How does a binder hold a surface where acidic side chains, which favor water, sit right beside greasy ones, which avoid it? That is the problem posed by a mostly helical site on our target, a pectinesterase inhibitor domain-containing protein from the 50 kb inversion clade. Every structure and binding outcome here is computed, and none is measured.

The target: MEHSTKLFWALVLCVAVMAHQTTALEILKGTNPLIGEVTLRGKSLIDKVCTLSPSRDICVQVLSSDPVKSPNANLKDLAIISLRFAATNASDILTDAKILIDDDNLDPDVQQGLADCKENILDAESQLEDTIAALMVDSEVDAQLWLKAALAAIDTCDASIPGDDDVLSVKSAIFRKLCNIATAVNKLLVNPTKL

The starting nanobody: EVQLVESGGGLVQAGGSLRLFCAASGFTGHAGDMAWLRQAPGKRREWVAYISSGFNALYADSVRDRFTISRDNAKNTVSLQMNSLKPEDTAIYFCAADFRLFFEDTRSALEPTHWGQGTQVTVSS

Backbone model:
Amino acid sequence: MEHSTKLFWALVLCVAVMAHQTTALEILKGTNPLIGEVTLRGKSLIDKVCTLSPSRDICVQVLSSDPVKSPNANLKDLAIISLRFAATNASDILTDAKILIDDDNLDPDVQQGLADCKENILDAESQLEDTIAALMVDSEVDAQLWLKAALAAIDTCDASIPGDDDVLSVKSAIFRKLCNIATAVNKLLVNPTKL
Amino acid sequence: EVQLVESGGGLVQAGGSLRLFCAASGFTGHAGDMAWLRQAPGKRREWVAYISSGFNALYADSVRDRFTISRDNAKNTVSLQMNSLKPEDTAIYFCAADFRLFFEDTRSALEPTHWGQGTQVTVSS
């Protein structure tokens, strides 16, 4: 019984030491000696990137939004986080546009403008998904091109929105800011010396 | 029932060209994102080319600048123009639908929702 108790506490201590070493190894992953210099990751990288990006406070919130990936994110991880955040925002806009289009009392010109905006937000969402696919195969230049196409679709949607639809106009402006943040991160992927 | 039927494979000399075709049917509308994959004898299946429903295309490094993917959404067809063929391109080529490269789970990224029976491409030296 005393030997079993000592073996139990030896196992508990061994697991605790292994867990501690695992945590230390994860901290050291933030430094990559194979590149020949310390590579910024996680919060330090987010803060640096967002200094160079538009809408700094929104940028920090977006890039910190993934509780699993953000704490140790590299530039590619941050680009994907920002794109997924933007794609989710596009889906929310599409939901609102569908509700507004279903109003039977709409002026036909207003209804057509909302339908045109919806089609452009669908295109923008598809371009964001293709941007993520480009990053997954290390095609950062294609990613930049298709993110630019998403911004152009947002511009077309904004031009299509008739009258004073405050909810849709506010959400569209936020979506543009999210795409501009993603654009700034993607430019750093293409030319990381600008950090 | 969703069906993908590949065609256009065959025997070709190194440096030659082939054009593969895939006819998709049974989708409600068009097939979504499409891809070509290939499997050489004794090797894992690998992606070759990808095309979105919006006509954005991506290529594996081994085929970039030699292969061109294209699609016709009205006909639900996708094709792969293969130029400057090498013996290393010898494989069974599969058309796939709903292929997504950006899934976090790498097993899901390699497992498209639908694919066909394949068409053999053999490149002789």

Numbering runs sequentially along each chain, without an antibody scheme. Every change is in the binder, and each variant is compared with the parent, the best design so far.

What does L101→F do in CDR3?

Prediction: It is predicted to weaken binding. The leucine only grazes target A133 and V137. A ring offers more nonpolar surface, but this variant cannot be placed reliably, so the contacts leave the loss unexplained.

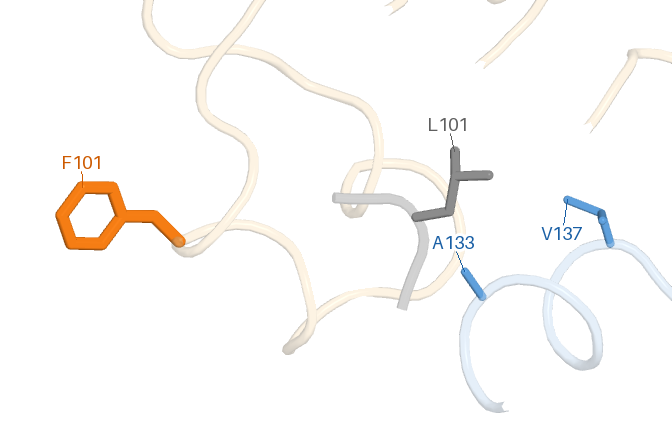
L101→F, old side chain gray and new orange, with target A133 and V137 in blue. Only one of the repeated predictions is pictured each time, with dashes for its possible hydrogen bonds; the description keeps to bonds found in a majority of the models.

What about N56→I/L58→D in CDR2?

Prediction: Predicted affinity falls. Binder N56 hydrogen-bonds to target Q127, D130 and W146, while binder L58 rests against target A133, A134, V137 and W146. No dependable pose emerges. Either change could hurt: isoleucine's side chain cannot hydrogen-bond, and aspartate brings charge to a greasy patch.

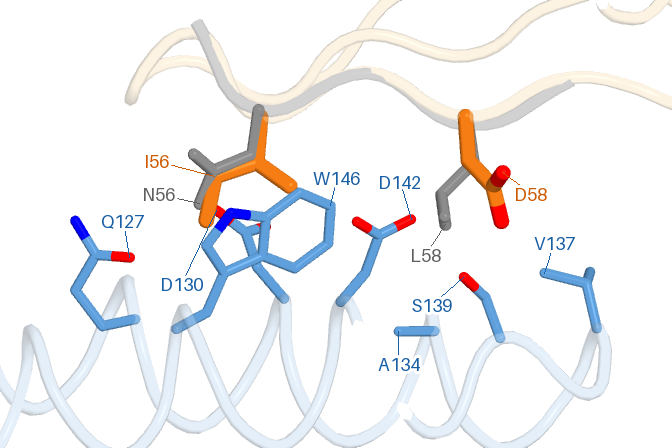
N56→I/L58→D with target Q127, D130, V137 and W146.

How does S52→T/N56→I fare in the same loop?

Prediction: It is inferior by the score. Both original residues hydrogen-bond to target D130. Threonine keeps a hydroxyl but adds a methyl, and isoleucine removes the amide. With the pose uncertain, disrupted hydrogen bonding is only an inference.

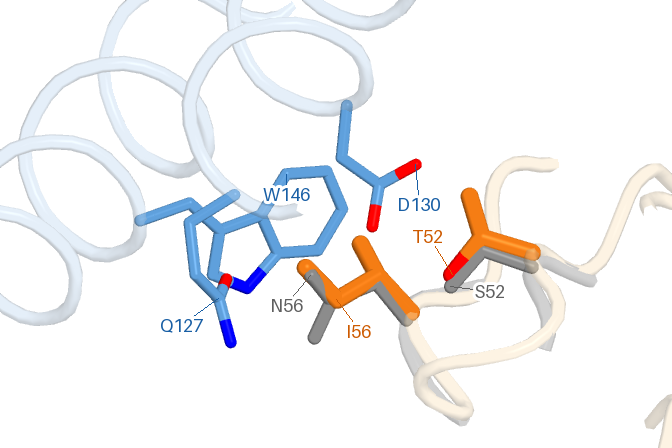
S52→T/N56→I with target Q127, D130 and W146.

What follows from S53→T/L110→Q, in CDR2 and CDR3?

Prediction: Predicted affinity rises, and this becomes the parent. Neither original residue holds a steady contact. Threonine now brushes target S126, while glutamine stays unengaged. Elsewhere, binder F102 gains packing against target M136, and binder D105 a salt bridge to target K69. The benefit may be indirect, and neither change can claim it alone.

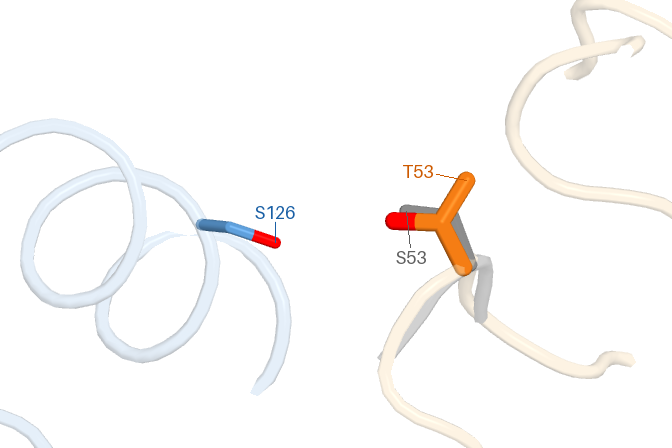
S53→T with target S126.

Suppose CDR2 takes Y50→N/S52→Y?

Prediction: The pair is predicted to weaken binding greatly. Both parent hydroxyls hydrogen-bond to target D130, and the variant has no reliable placement. Shortening one side chain and enlarging the other probably misplaces the donors.

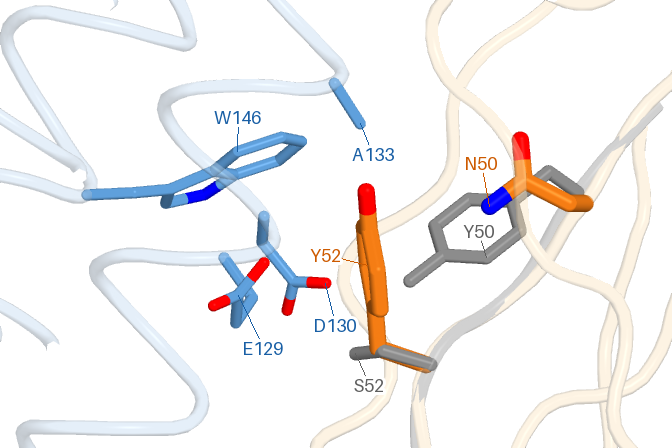
Y50→N/S52→Y with target E129, D130, A133 and W146.

What does L58→Y do alone in CDR2?

Prediction: Predicted affinity falls sharply. Leucine fits against target A133, A134, V137 and W146, whereas tyrosine yields no trustworthy pose. Its long, rigid, polar-tipped side chain may not fit that space.

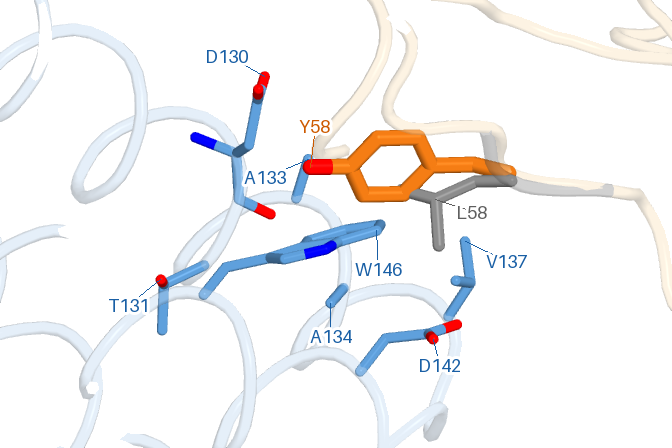
L58→Y with target A133, A134, V137 and W146.

And S52→E/A57→V, also in CDR2?

Prediction: This variant is far inferior by the score. Serine hydrogen-bonds to target D130, while alanine only skims target D142 and W146. The new contacts are uncertain, but glutamate would replace a donor with a repelling charge. Valine's bulk may also matter.

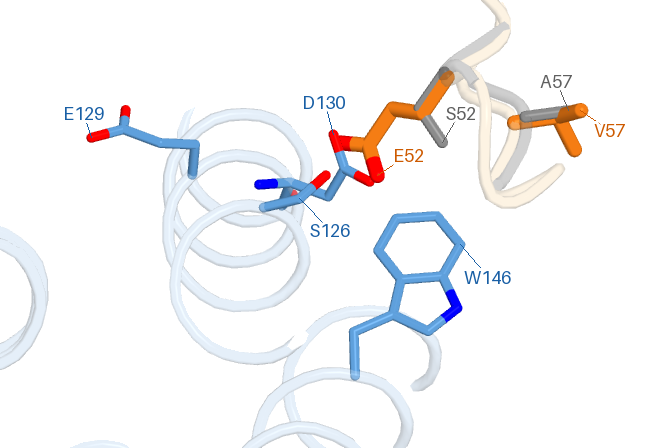
S52→E/A57→V with target S126, E129, D130 and W146.

What happens with N56→I/D105→S, spanning CDR2 and CDR3?

Prediction: There is a large fall in predicted affinity. The changes remove the amide that bonds to target Q127, D130 and W146, and the charge that pairs with target K69. No convincing pose remains. Isoleucine at binder position 56 has now lost with three different partners, which makes it suspect without isolating it.

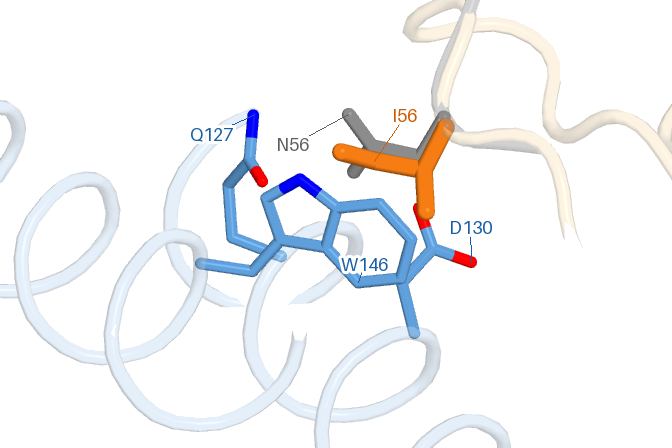
N56→I with target Q127, D130 and W146.

What does L101→F do in the current parent's CDR3?

Prediction: Here it is predicted to strengthen binding, and it is carried forward. Leucine lies against target A133, while the larger ring spans A133, M136 and V137, plausibly covering more nonpolar surface. As the pose shifts, binder Y50 gains packing against target A133, although the contacts recently gained by binder F102 and D105 are lost. The same change lost before S53→T/L110→Q, so its effect depends on the surrounding sequence.

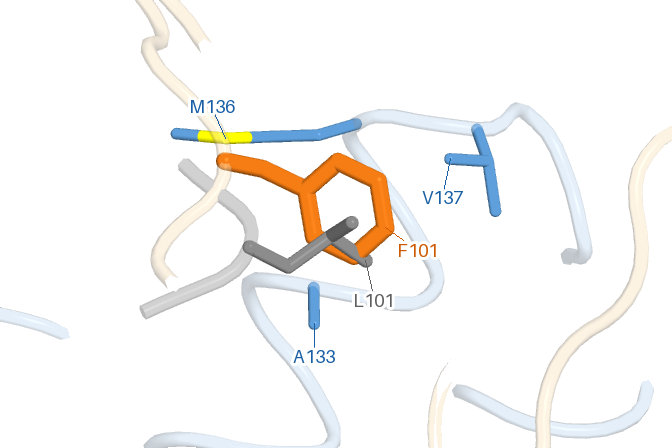
L101→F with target A133, M136 and V137.

How about L58→V/F102→W, in CDR2 and CDR3?

Prediction: Predicted affinity falls steeply. The leucine now reaches target D142 as well as its nonpolar patch, while the phenylalanine scarcely meets target M136. Valine may be too short or tryptophan too bulky, but no dependable pose settles the matter.

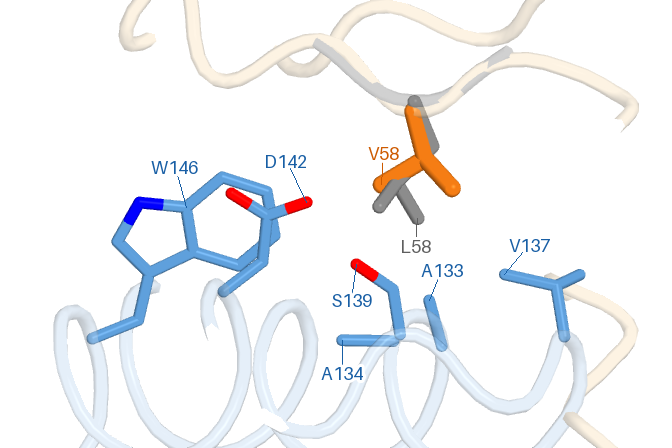
L58→V with target A133, A134, V137, D142 and W146.

What comes of D33→S/A57→R, in CDR1 and CDR2?

Prediction: The pair is far superior by the score and joins the parent. Aspartate sits near the like charge of target D130, whereas serine hydrogen-bonds to target E129. Arginine, like the alanine it replaces, only grazes target W146. The pose shifts: binder Y50 gains packing against target D130, and binder F99 against target E129 and I132, while binder F101 loses its packing. Relief of repulsion is a plausible cause, but arginine also makes the binder more positive near an acidic site, and neither change is tested alone.

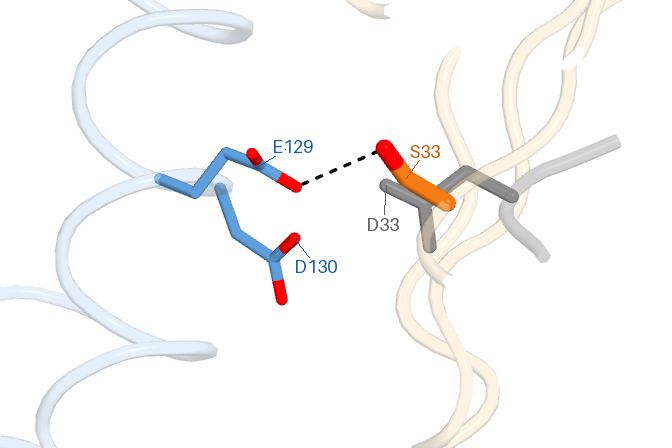
D33→S with target E129 and D130.

Where does Y50→F/L58→F in CDR2 lead?

Prediction: It is predicted to weaken binding markedly. Tyrosine hydrogen-bonds to target D130 and leans on D130 and A133. Phenylalanine keeps that ring without its hydroxyl, while the second change puts a ring in leucine's seat by target W146. The pose is uncertain, and either could be responsible.

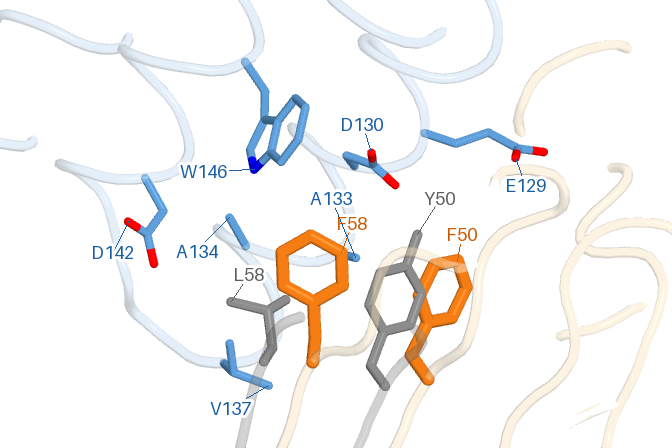
Y50→F/L58→F with target D130, A133, V137 and W146.

What if CDR2 receives Y50→R/T53→R?

Prediction: Predicted affinity falls. Binder R50 trades tyrosine's hydrogen bond for a salt bridge to target D130 and still meets target A133. Binder position 53 brushes target L122 instead of S126. In the shifted pose, binder F101 regains its packing, but binder S33 and F99 lose contacts with target E129, and binder L58 with target D142. A new salt bridge apparently need not repay the losses around it.

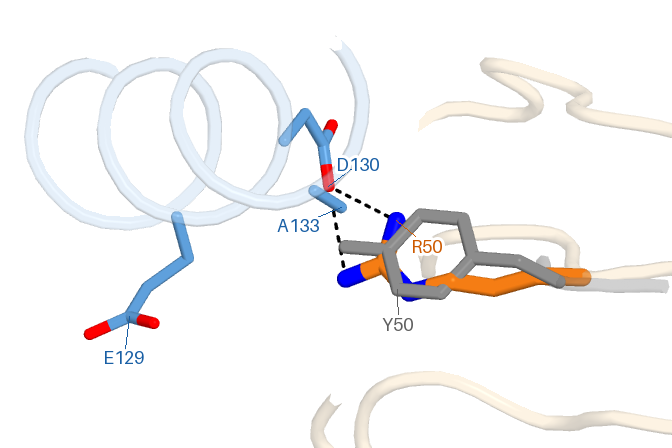
Y50→R with target E129, D130 and A133.

How does S33→H/L58→M, in CDR1 and CDR2, compare?

Prediction: By the score, it is far inferior. Histidine lies against target E129 and hydrogen-bonds to D130 instead. Methionine keeps leucine's contacts except target D142. Yet the pose shifts, and binder F99 loses its packing against target E129, I132 and A133, so the cost may lie away from the changed residues.

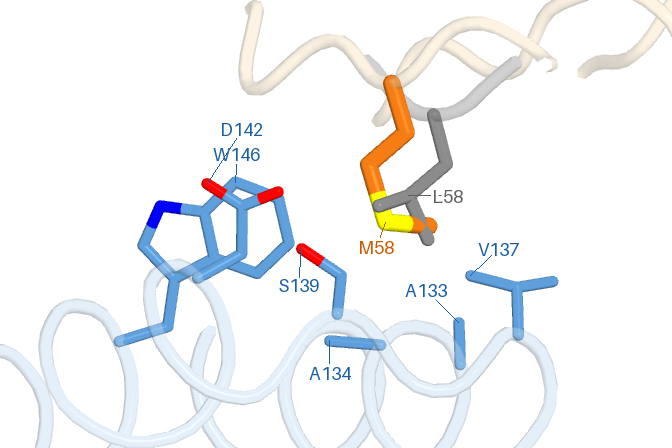
L58→M with target A133, A134, V137, D142 and W146.

What does L58→A do by itself in CDR2?

Prediction: Predicted affinity falls a long way. Alanine retains target W146 but loses A133, A134, V137 and D142, and the binder adopts a different pose. This suggests that leucine's reach helps seat the whole interface.

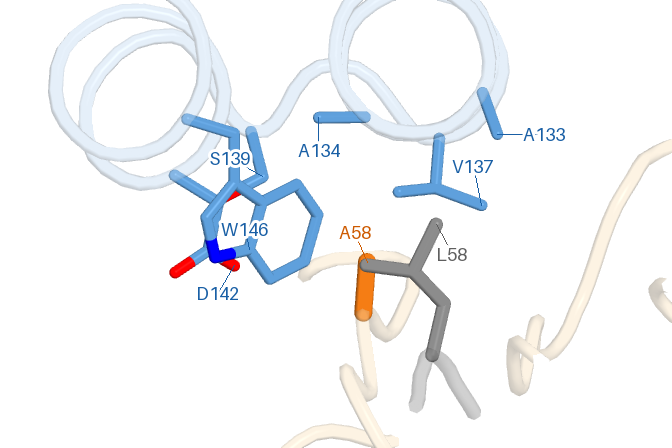
L58→A with target A133, A134, V137, D142 and W146.

What about Y50→I/F99→I, in CDR2 and CDR3?

Prediction: Together they are predicted to weaken binding greatly. Binder position 50 loses its bond to target D130 and all steady contact. Binder F99 covers target E129, I132, A133 and M136, but isoleucine merely skims E129. As the pose moves, binder F101 gains packing, while binder S33 loses its hydrogen bond and binder F103 its hold on target A133 and V137. The smaller side chains seem unable to replace the rings.

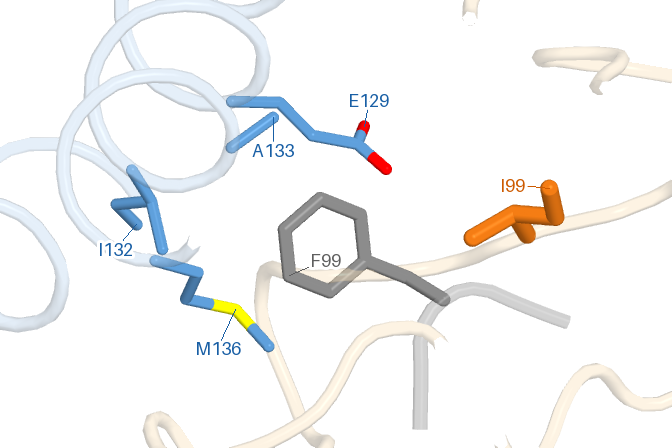
F99→I with target E129, I132, A133 and M136.

And S52→A/L58→I in CDR2?

Prediction: It is far inferior by the score. Alanine lacks the hydroxyl that bonds to target D130. Isoleucine matches leucine's size but branches nearer the backbone, perhaps spoiling the fit by target V137 and W146. No reliable pose emerges, and the two effects cannot be separated.

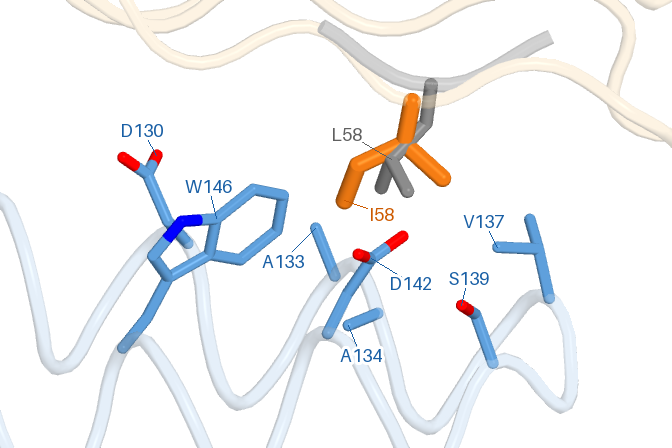
L58→I with target A133, A134, V137 and W146.

The best design overall carries D33→S/S53→T/A57→R/L101→F/L110→Q. It is far superior to the start by the score, and its interface is confidently predicted.

Its sequence: EVQLVESGGGLVQAGGSLRLFCAASGFTGHAGSMAWLRQAPGKRREWVAYISTGFNRLYADSVRDRFTISRDNAKNTVSLQMNSLKPEDTAIYFCAADFRFFFEDTRSAQEPTHWGQGTQVTVSS

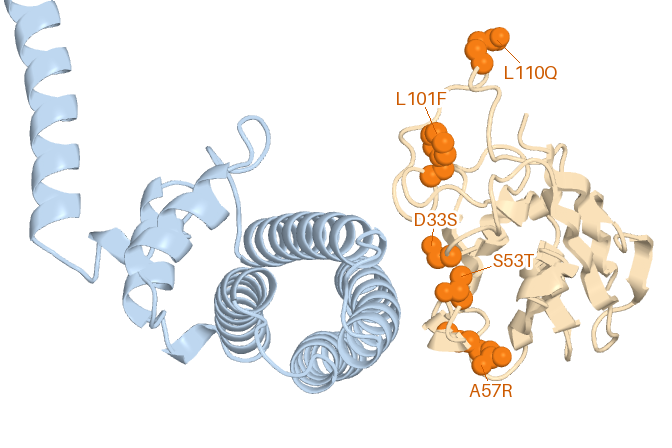
The final complex, target pale blue and binder pale orange, with side chains that differ from the start as orange spheres.

So what does this target want? The predictions favor neutral hydrogen-bond donors around its acids: binder Y50, S52 and N56 at target D130, and a small serine at binder position 33 for target E129. They favor leucine at binder position 58, against target A133, A134, V137, D142 and W146. Every variant replacing it loses, although only tyrosine and alanine are tested alone.

Binder aromatics complete the modelled interface: framework W47 against target V137, F99 across target E129, I132, A133 and M136, and F103 across target A133, M136 and V137. The predictions argue against placing acids near target D130, stripping away its hydrogen-bond partners, or changing the size and shape of binder position 58. They also favor weighing each new contact against whatever the rest of the interface gives up.